The target is a bacterial protein containing an archease domain. The binder, a 94-residue helical minibinder, is modelled against a site formed by a target helix and its neighbouring strands and loops.

Target sequence: MRENCAQDNPAGGGEAGAPGRWEHFEHRADIGVRGLAASMTGAFEQAAMAMTAVITDPALVEARGRIDLHCQAPDDEILLADWLNALIFEMATRRMLFSRFEVHIDNHILDAAAWGEPVNETRHQPAVEVKGATFTELKVGQDSGGMWFAQCVVDV

Starting binder sequence: MKKKKKEEEEKIKKLKEEIIKLYMEVKKGEKDPEEIAEELEKMIEEAEKLSKKNKSFEMRNVLNYLEYEVNQNYDRYPDLFGKLKERIKKIINQ

Predicted starting complex, target first:
């Protein structure tokens, strides 16, 4: 199990980013991804970071190329699954990895940007391919301290 | 885009909506396992027909969500969902 606390402290003022972290959890032969942050959008960003961390060290992925994503779902949990599966699709079809995310959610409509680069087998040394974000342990909510979390098991 | 391809895309979209609705009903405890299996069987039959001629991301997403719902129910009721699990796996691997 790997846990990494990452805080996004961008230079300059006026940033909407919240401090957050990500972690993995074990679930049988697969792996759980969990994002934690002061806001739901931050938790979605960190869940995506956790997913990249299943594949490679996110610090090895340069945030050079941007893509935009749009998702709409009837609740936050399906929205999370759609978010992660859209990223999985883009990784597979573009042969890219992503390491920076900006997520905006309004009334279960998600608009996001993701930054990354083409897979470099030598530098990134991908450990696995993530095949899908599943409905297993699929949850979005707040803990007793008000910290948002967004999680599910991914199929590797 | 041809009218026939747009019609297929609408069918795929509607099937995804049905899968999501079933997921939410199951989460709320609104259906018994036999009802769930019966609905999944009908959705998998439709997905199989669509997947023979449509290889889009949307079609793959539908197949994956079907598999995820089957797997969750298989974990609780393996005898009832075992054949559906094998069938959806076969469709996905084609």
């Amino acid at each position: 199990m790997r846990e990494n606390c990452a805080q996004d402290n961008p230079a300059g003022g006026g940033e909407a980013g919240a401090p957050g972290r990500w972690e993995h959890f074990e679930h049988r032969a697969d792996i759980g991804v969990r994002g934690l942050a002061a806001s739901m959008t931050g938790a979605f960003e960190q869940a995506a970071m956790a997913m990249t961390a299943v594949i490679t060290d996110p610090a090895l992925v340069e945030a050079r190329g941007r893509i935009d994503l749009h998702c709409q779902a009837p609740d936050d949990e399906i929205l999370l699954a759609d978010w992660l599966n859209a990223l999985i699709f883009e990784m597979a079809t573009r042969r890219m990895l992503f390491s920076r995310f900006e997520v905006h959610i309004d009334n279960h409509i998600l608009d996001a940007a993701a930054w990354g680069e083409p897979v470099n087998e030598t530098r990134h040394q991908p450990a696995v391919e993530v095949k899908g974000a599943t409905f297993t342990e699929l949850k979005v909510g707040q803990d007793s301290g008000g910290m948002w979390f967004a999680q599910c098991v991914v199929d590797v | 885009m041809k009218k026939k391809k747009k019609e297929e895309e609408e069918k795929i979209k509607k099937l995804k909506e049905e899968i999501i609705k079933l997921y939410m009903e199951v989460k709320k405890g609104e259906k018994d396992p036999e009802e769930i299996a019966e609905e999944l069987e009908k959705m998998i039959e439709e997905a199989e027909k669509l997947s023979k001629k449509n290889k889009s991301f949307e079609m793959r997403n539908v197949l994956n969500y079907l598999e995820y719902e089957v797997n969750q129910n298989y974990d609780r009721y393996p005898d009832l969902f075992g054949k559906l699990k094998e069938r959806i796996k076969k469709i996905i691997n084609q």

The target helix presents acidic Glu77 and Asp82, polar Asn85, and nonpolar Ile78, Ala81, Ile88 and Phe89. Nearby lie Arg28, Pro74, Asp75 and the stretch from Glu129 to Leu138, which includes Phe135. The binder faces this site with its first and third helices.

All structures and binding outcomes here are computational estimates, and none has been measured. Every mutation is in the binder, and each mutant is compared with the baseline, the best design up to that point.

Is the Q72M mutant predicted to bind the target more tightly than the starting design does?

Result: No, about as tightly. Neither glutamine nor methionine at this position in the binder's third helix keeps a steady contact with the target, so the added hydrophobic surface apparently finds no partner. The baseline keeps Gln72.

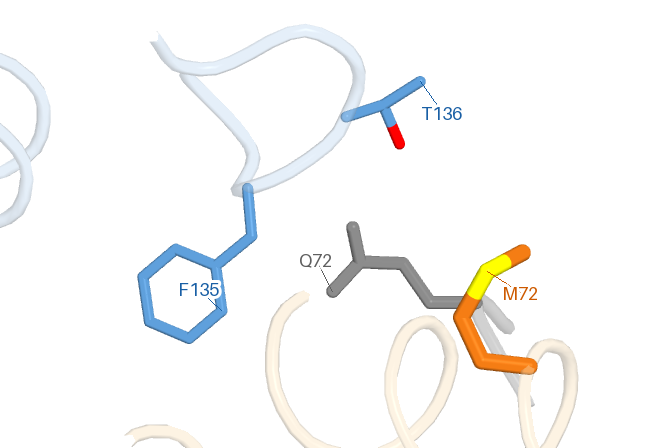
Q72M near target Phe135 and Thr136, with the old side chain in gray, the new one in orange and target residues in blue. These views use one predicted model apiece and draw its polar contacts as dashes; the text counts only contacts that most of the models share.

Is predicted binding lost with K27Y and D75E?

Result: Yes, it declines. In the baseline, the binder's first-helix Lys27 forms a salt bridge with target Glu77, and its third-helix Asp75 forms one with target Arg28. Tyrosine removes a positive charge, while glutamate keeps a negative one but extends its reach. The mutant cannot be placed reliably on the target, and either change could be responsible. Both are dropped.

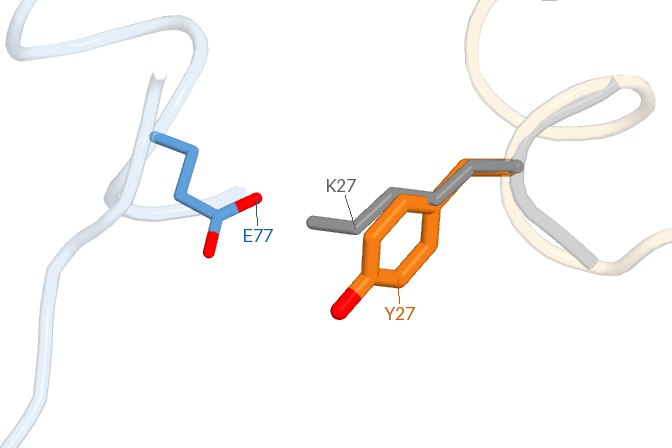
K27Y overlaid on the earlier pose, beside target Glu77.

What's the computed binding verdict on K27R with F57E?

Result: Unfavorable, with weaker binding. Binder Arg27 keeps the salt bridge to target Glu77 and adds one to target Asp75. In the third helix, Glu57 still touches target Phe89, as Phe57 does, but replaces a nonpolar ring with a charge. That mismatch may outweigh the extra ion pair, though the effects are not separated. The baseline stands.

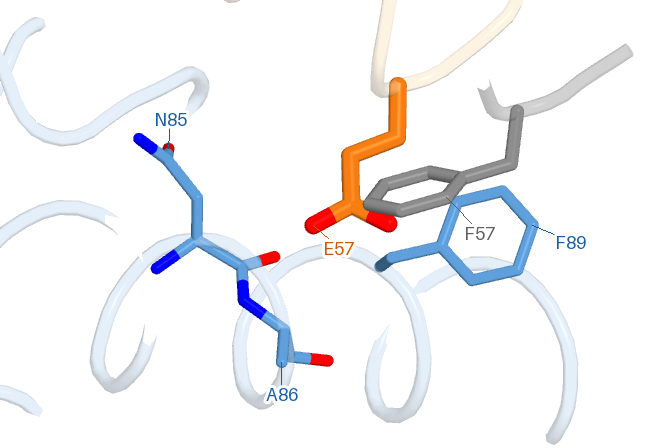
F57E with target Asn85, Ala86 and Phe89.

What does I20V do to the binder's predicted affinity?

Result: It raises it. Valine, one carbon smaller than isoleucine, rests against the same target residues, Pro74 and Ile78, from the first helix. Elsewhere, binder Tyr65 gains a hydrogen bond to the backbone of target Asp82 and loses one to Asn85. The smaller side chain may let the helices settle a little differently while still covering the nonpolar patch. I20V joins the baseline.

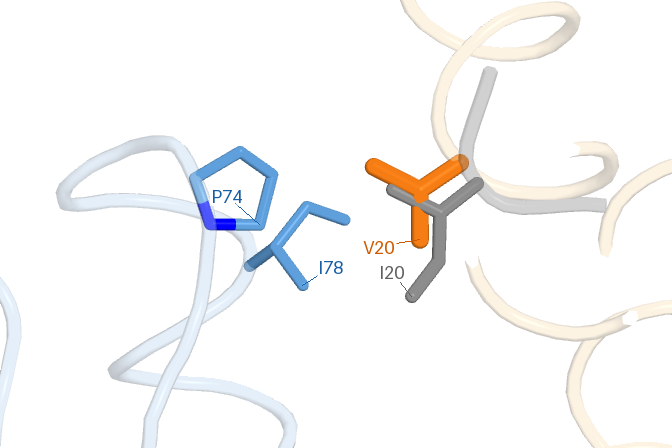
I20V with target Pro74 and Ile78.

Would N61S with Y65I be expected to disrupt binding?

Result: Yes, severely. Both positions are in the third helix. Binder Asn61 only grazes target Asp82 and Asn85, whereas Tyr65 lies against target Phe135 and hydrogen-bonds to the side chain and backbone of Asp82. Isoleucine has neither the ring nor the hydroxyl, making it the likelier cause, but serine may contribute. No dependable bound arrangement emerges, and neither mutation is kept.

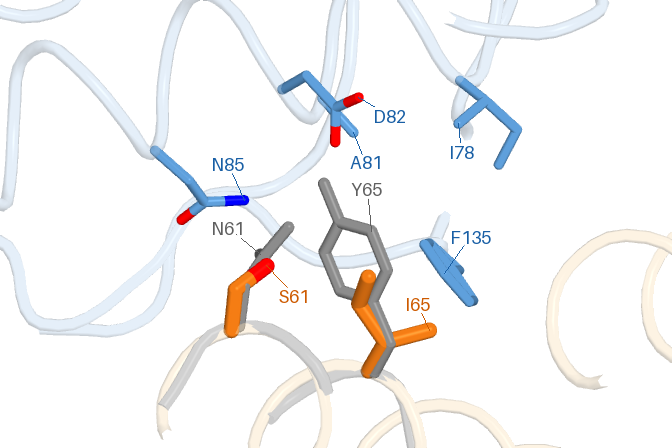
N61S and Y65I overlaid on the earlier pose, with target Ile78, Ala81, Asp82, Asn85 and Phe135.

Does the E69K mutant bind more tightly than the baseline in the model?

Result: No, far less tightly. Glu69, in the binder's third helix, merely brushes target Phe135, yet the lysine mutant has no well-defined position on the target. So faint a contact does not explain the loss. The charge reversal might upset interactions within the binder itself. Glu69 stays.

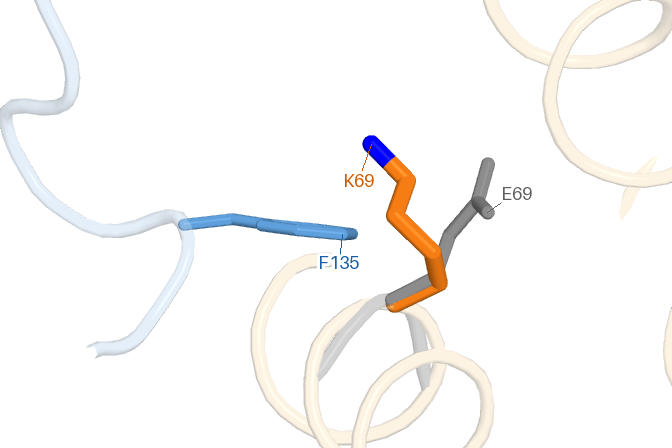
E69K overlaid on the earlier pose, near target Phe135.

Is computed binding lost with Y65F and D75E?

Result: Yes, it falls steeply, and the docking becomes uncertain. Phenylalanine keeps the ring that binder Tyr65 sets against target Phe135, but lacks the hydroxyl that bonds to target Asp82. Glutamate lengthens the binder's partner for target Arg28. The missing hydroxyl is a plausible cause, but D75E also appears in an earlier weakened mutant, so the blame cannot be assigned. The baseline is unchanged.

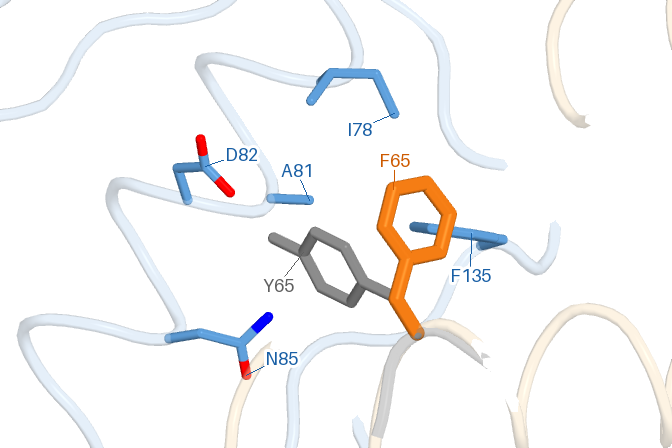
Y65F overlaid on the earlier pose, with target Ile78, Ala81, Asp82, Asn85 and Phe135.

What's the predicted binding verdict on K16V?

Result: Strongly unfavorable, with much weaker binding. Lys16 reaches from the binder's first helix to form a salt bridge with target Asp82. Valine is short and uncharged, and the model finds no convincing fit for the mutant. Since this is the only change, the ion pair probably helps anchor the helix. Lys16 is retained.

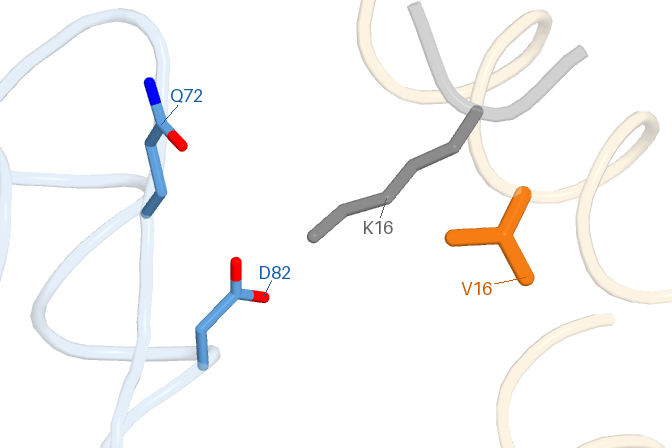
K16V with target Gln72 and Asp82.

What does Y23W do to modelled affinity for the target?

Result: It lowers it sharply. Tyr23, in the binder's first helix, nestles against target Ile78 and Phe135. Tryptophan is also aromatic, but it is broader and has no hydroxyl, and the mutant's placement is unreliable. The space may simply not suit a double ring. The baseline keeps tyrosine.

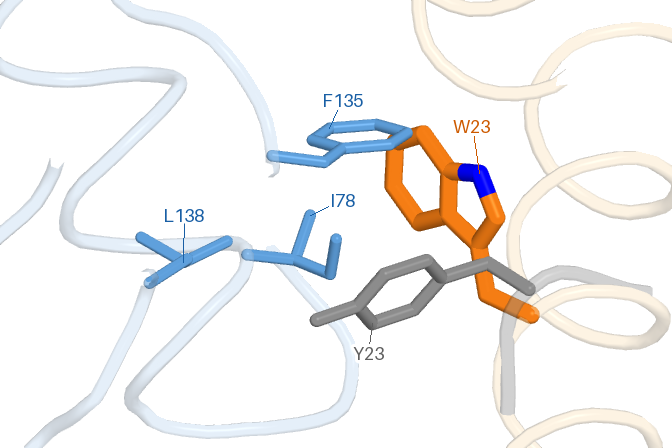
Y23W overlaid on the earlier pose, with target Ile78, Phe135 and Leu138.

Would F57L with N61F disrupt predicted binding?

Result: No, it greatly enhances it. Binder Phe57 lies against target Asn85, Ala86 and Phe89, and Leu57 trades Ala86 for Ile88. One turn along the third helix, Phe61 replaces a scarcely engaged asparagine and meets target Ala81 and Phe135.

The binder also shifts. Its Met24 and Lys27 reach target Asp75, and its Arg60 meets target Lys131, while its Tyr65 loses the hydrogen bonds to target Asp82 and its Tyr68 leaves target Ala133. Fuller burial of nonpolar surface plausibly explains the gain, though neither mutation can be credited alone. Both enter the baseline.

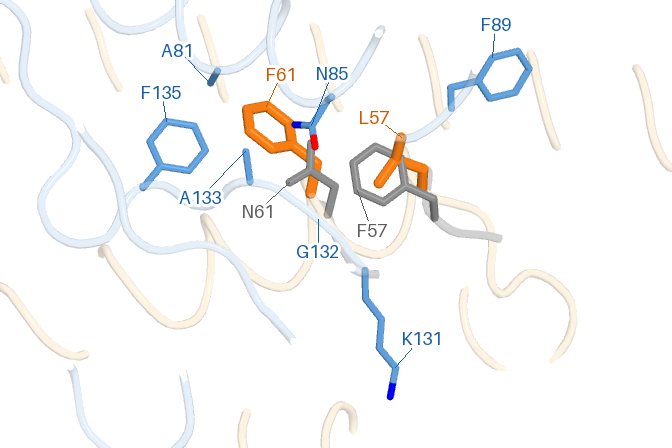
F57L and N61F, with the old binder overlaid on the new pose, among target Ala81, Asn85, Phe89, Lys131 and Phe135.

Is the K27N and N64M mutant expected to bind more tightly than this baseline?

Result: No, much less tightly. Binder Lys27 pairs with target Asp75 and Glu77, whereas neutral Asn27 holds no lasting contact. In the third helix, Asn64 touches target Thr134 and hydrogen-bonds to the backbone of Phe135, but Met64 only leans on Gly132. The binder moves, and its Leu57 slips from target Asn85 and Ile88 to Ala86. New contacts, including a hydrogen bond from binder Arg60 to the backbone of target Lys131, apparently cannot offset the losses. The pair is discarded.

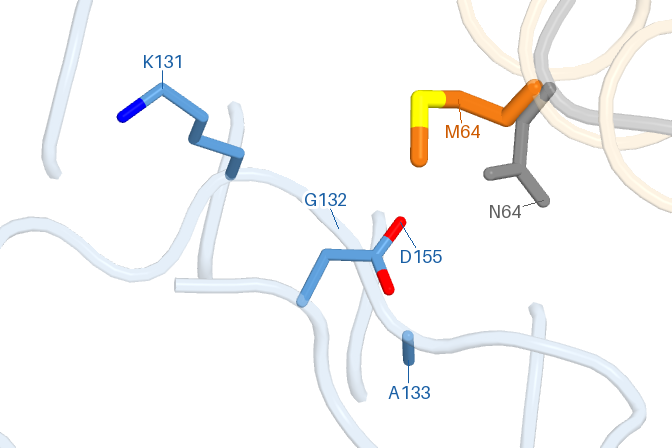
N64M, with the old binder overlaid on the new pose, near target Lys131, Gly132, Ala133 and Asp155.

Is modelled binding lost with L57F and N64Q?

Result: Yes, it drops heavily, leaving no trustworthy pose. Phenylalanine restores bulk where binder Leu57 fits against target Asn85, Ile88 and Phe89. Glutamine keeps the amide of binder Asn64 but lengthens it, which could spoil the bond to the backbone of target Phe135. Phe57 is tolerated in earlier designs, so any crowding would depend on its new surroundings. Neither change is carried forward.

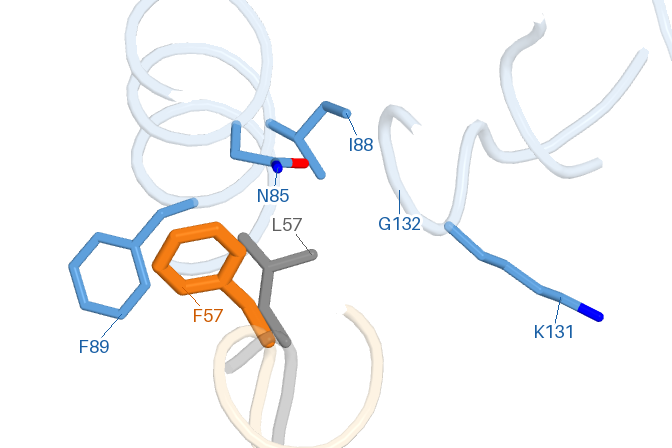
L57F overlaid on the earlier pose, with target Asn85, Ile88, Phe89, Lys131 and Gly132.

What's the computed verdict on L57Y with F61S?

Result: Very unfavorable, with far weaker binding. Binder Tyr57 touches target Ala86 and Phe89 but not leucine's other partners, Asn85 and Ile88. Ser61 just skims target Asn85, giving up the ring's contacts with Ala81 and Phe135. As the pose changes, binder Tyr68 reaches target Thr136, but binder Asn64 loses its backbone hydrogen bond and Met24 leaves target Asp75. Together the mutations probably hollow out the nonpolar core of the interface. The baseline holds.

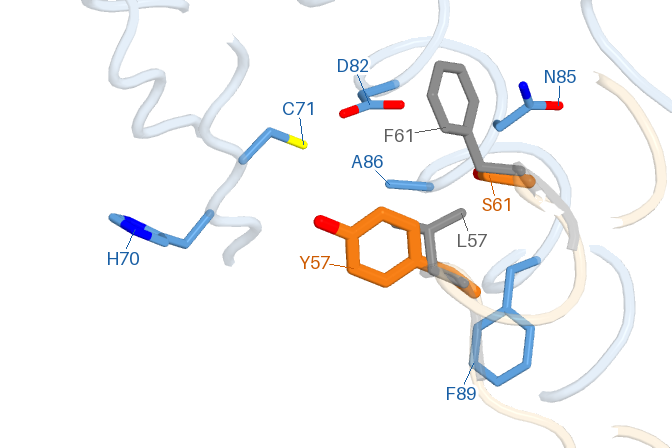
L57Y and F61S, with the old binder overlaid on the new pose, near target Asp82, Asn85, Ala86 and Phe89.

What do E8I and N54T do to predicted affinity?

Result: They raise it. Position 8 is in the binder's first helix and position 54 is in a loop, and neither makes a steady target contact before or after. The contacts therefore offer no explanation, although an effect on the binder's own fold is possible. Both mutations join the baseline.

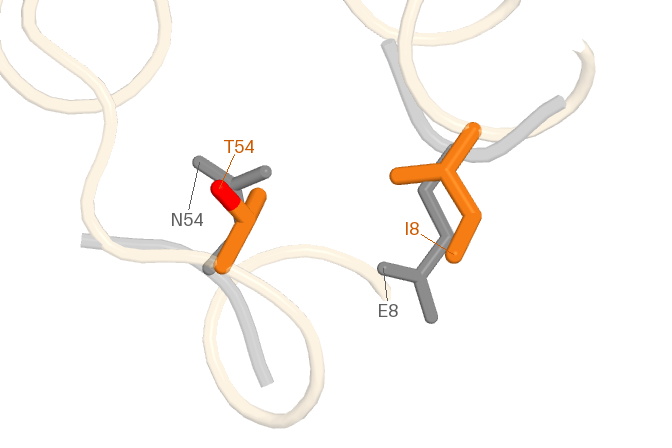
E8I and N54T, with no target residue close enough to be drawn.

Would K27E with F61E disrupt binding in the model?

Result: Yes, drastically. The first mutation puts a negative charge where binder Lys27 pairs with target Asp75 and Glu77. The second puts one where binder Phe61 covers target Ala81 and Phe135. Charge repulsion and the cost of burying a carboxylate could each account for the mutant's failure to dock convincingly. Both are rejected.

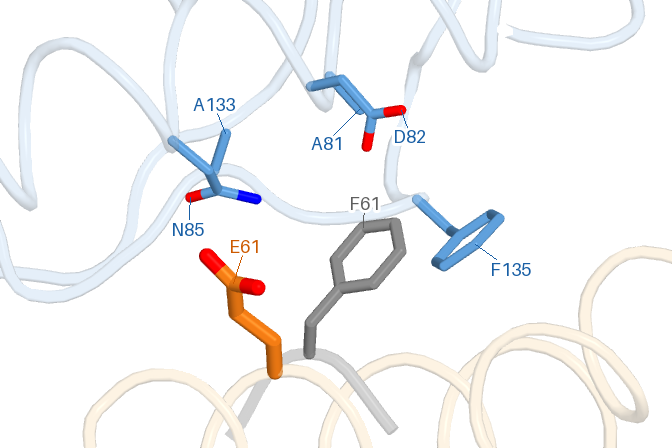
F61E overlaid on the earlier pose, with target Ala81, Asp82, Asn85, Ala133 and Phe135.

Is the Y68S mutant predicted to bind more tightly than the baseline does?

Result: Yes, more tightly. Tyr68, in the binder's third helix, rests on target Phe135. Serine keeps that contact, adds Thr134 and hydrogen-bonds to the Phe135 backbone, perhaps because its small size allows a closer approach.

The binder resettles. Its Tyr23 gains a hydrogen bond to target Glu77 and a contact with Leu138, and its Glu58 reaches target Phe89. Meanwhile, binder Leu57 leaves target Asn85 and Ile88, and binder Arg60 loses a salt bridge to target Asp155. Y68S is carried forward.

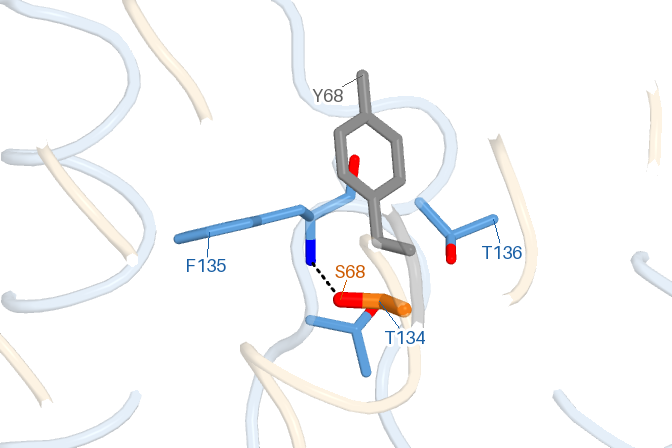
Y68S with target Thr134, Phe135 and Thr136.

Is predicted binding lost with Y65T?

Result: Yes, it declines sharply. In this baseline, binder Tyr65 hydrogen-bonds to target Asp82 and Asn85 and to the backbone of Ala81 and Asp82, while lying against Ala81, Ala133 and Phe135. Threonine retains only Phe135, which binder Glu69 now also touches. Its hydroxyl presumably sits too near the helix to stand in for tyrosine's. With the isoleucine and phenylalanine mutants, this suggests that the position needs both reach and a polar tip. Tyr65 stays.

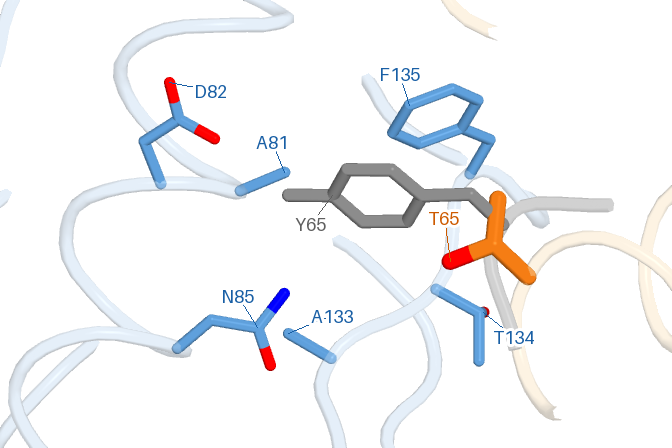
Y65T with target Ala81, Asp82, Asn85, Ala133, Thr134 and Phe135.

What's the modelled binding verdict on E58D?

Result: Strongly unfavorable, with much weaker binding. Glu58, in the binder's third helix, lies against target Phe89, but the shorter aspartate has no steady contact. Binder Tyr65 also loses its bond to the backbone of target Asp82, and binder Ser68 leaves target Thr134. The charge is unchanged, so the lost reach, or aspartate's poorer fit in helices, may be responsible. Glu58 is kept.

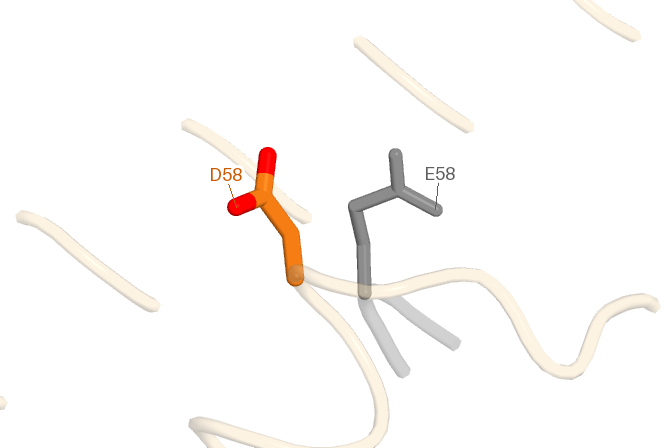
E58D, with the old binder overlaid on the new pose and no target residue close enough to be drawn.

The best design overall carries E8I, I20V, N54T, F57L, N61F and Y68S. It has a confidently modelled interface and is predicted to bind far better than the starting design.

Final binder sequence: MKKKKKEIEEKIKKLKEEIVKLYMEVKKGEKDPEEIAEELEKMIEEAEKLSKKTKSLEMRFVLNYLESEVNQNYDRYPDLFGKLKERIKKIINQ

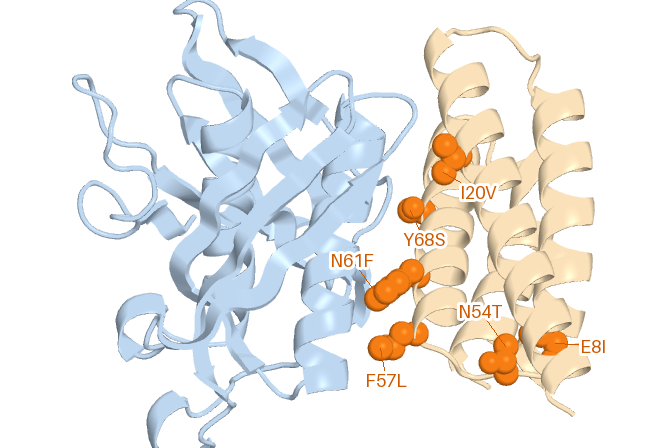
The final complex, with the target in pale blue, the binder in pale orange and side chains that differ from the start as orange spheres.

For this target, the predictions favor a nonpolar core bordered by matching charges. On the binder's first helix, they favor Lys16 opposite target Asp82 and a positive side chain at 27 opposite target Asp75 and Glu77. Between these, compact Val20 and Met24 cover the patch around target Pro74, and Tyr23 fits against target Ile78, Phe135 and Leu138.

On the third helix, they favor Leu57 and Phe61 together, which finally lie over the target surface around Ile88 and Phe89, with Glu58 long enough to reach Phe89. Tyr65 supplies both a ring and a far-reaching hydroxyl, and small, polar Ser68 meets the backbone of target Phe135. Binder Arg60 and Asp75 pair with target Glu129 and Arg28, though their individual worth is untested.

The predictions argue against valine at binder position 16, tryptophan at 23, aspartate at 58, threonine at 65 and lysine at 69. Less certainly, because these changes come only in pairs, they disfavor losing the positive charge at 27, putting acids at 57 or 61, replacing Asn64 and lengthening Asp75.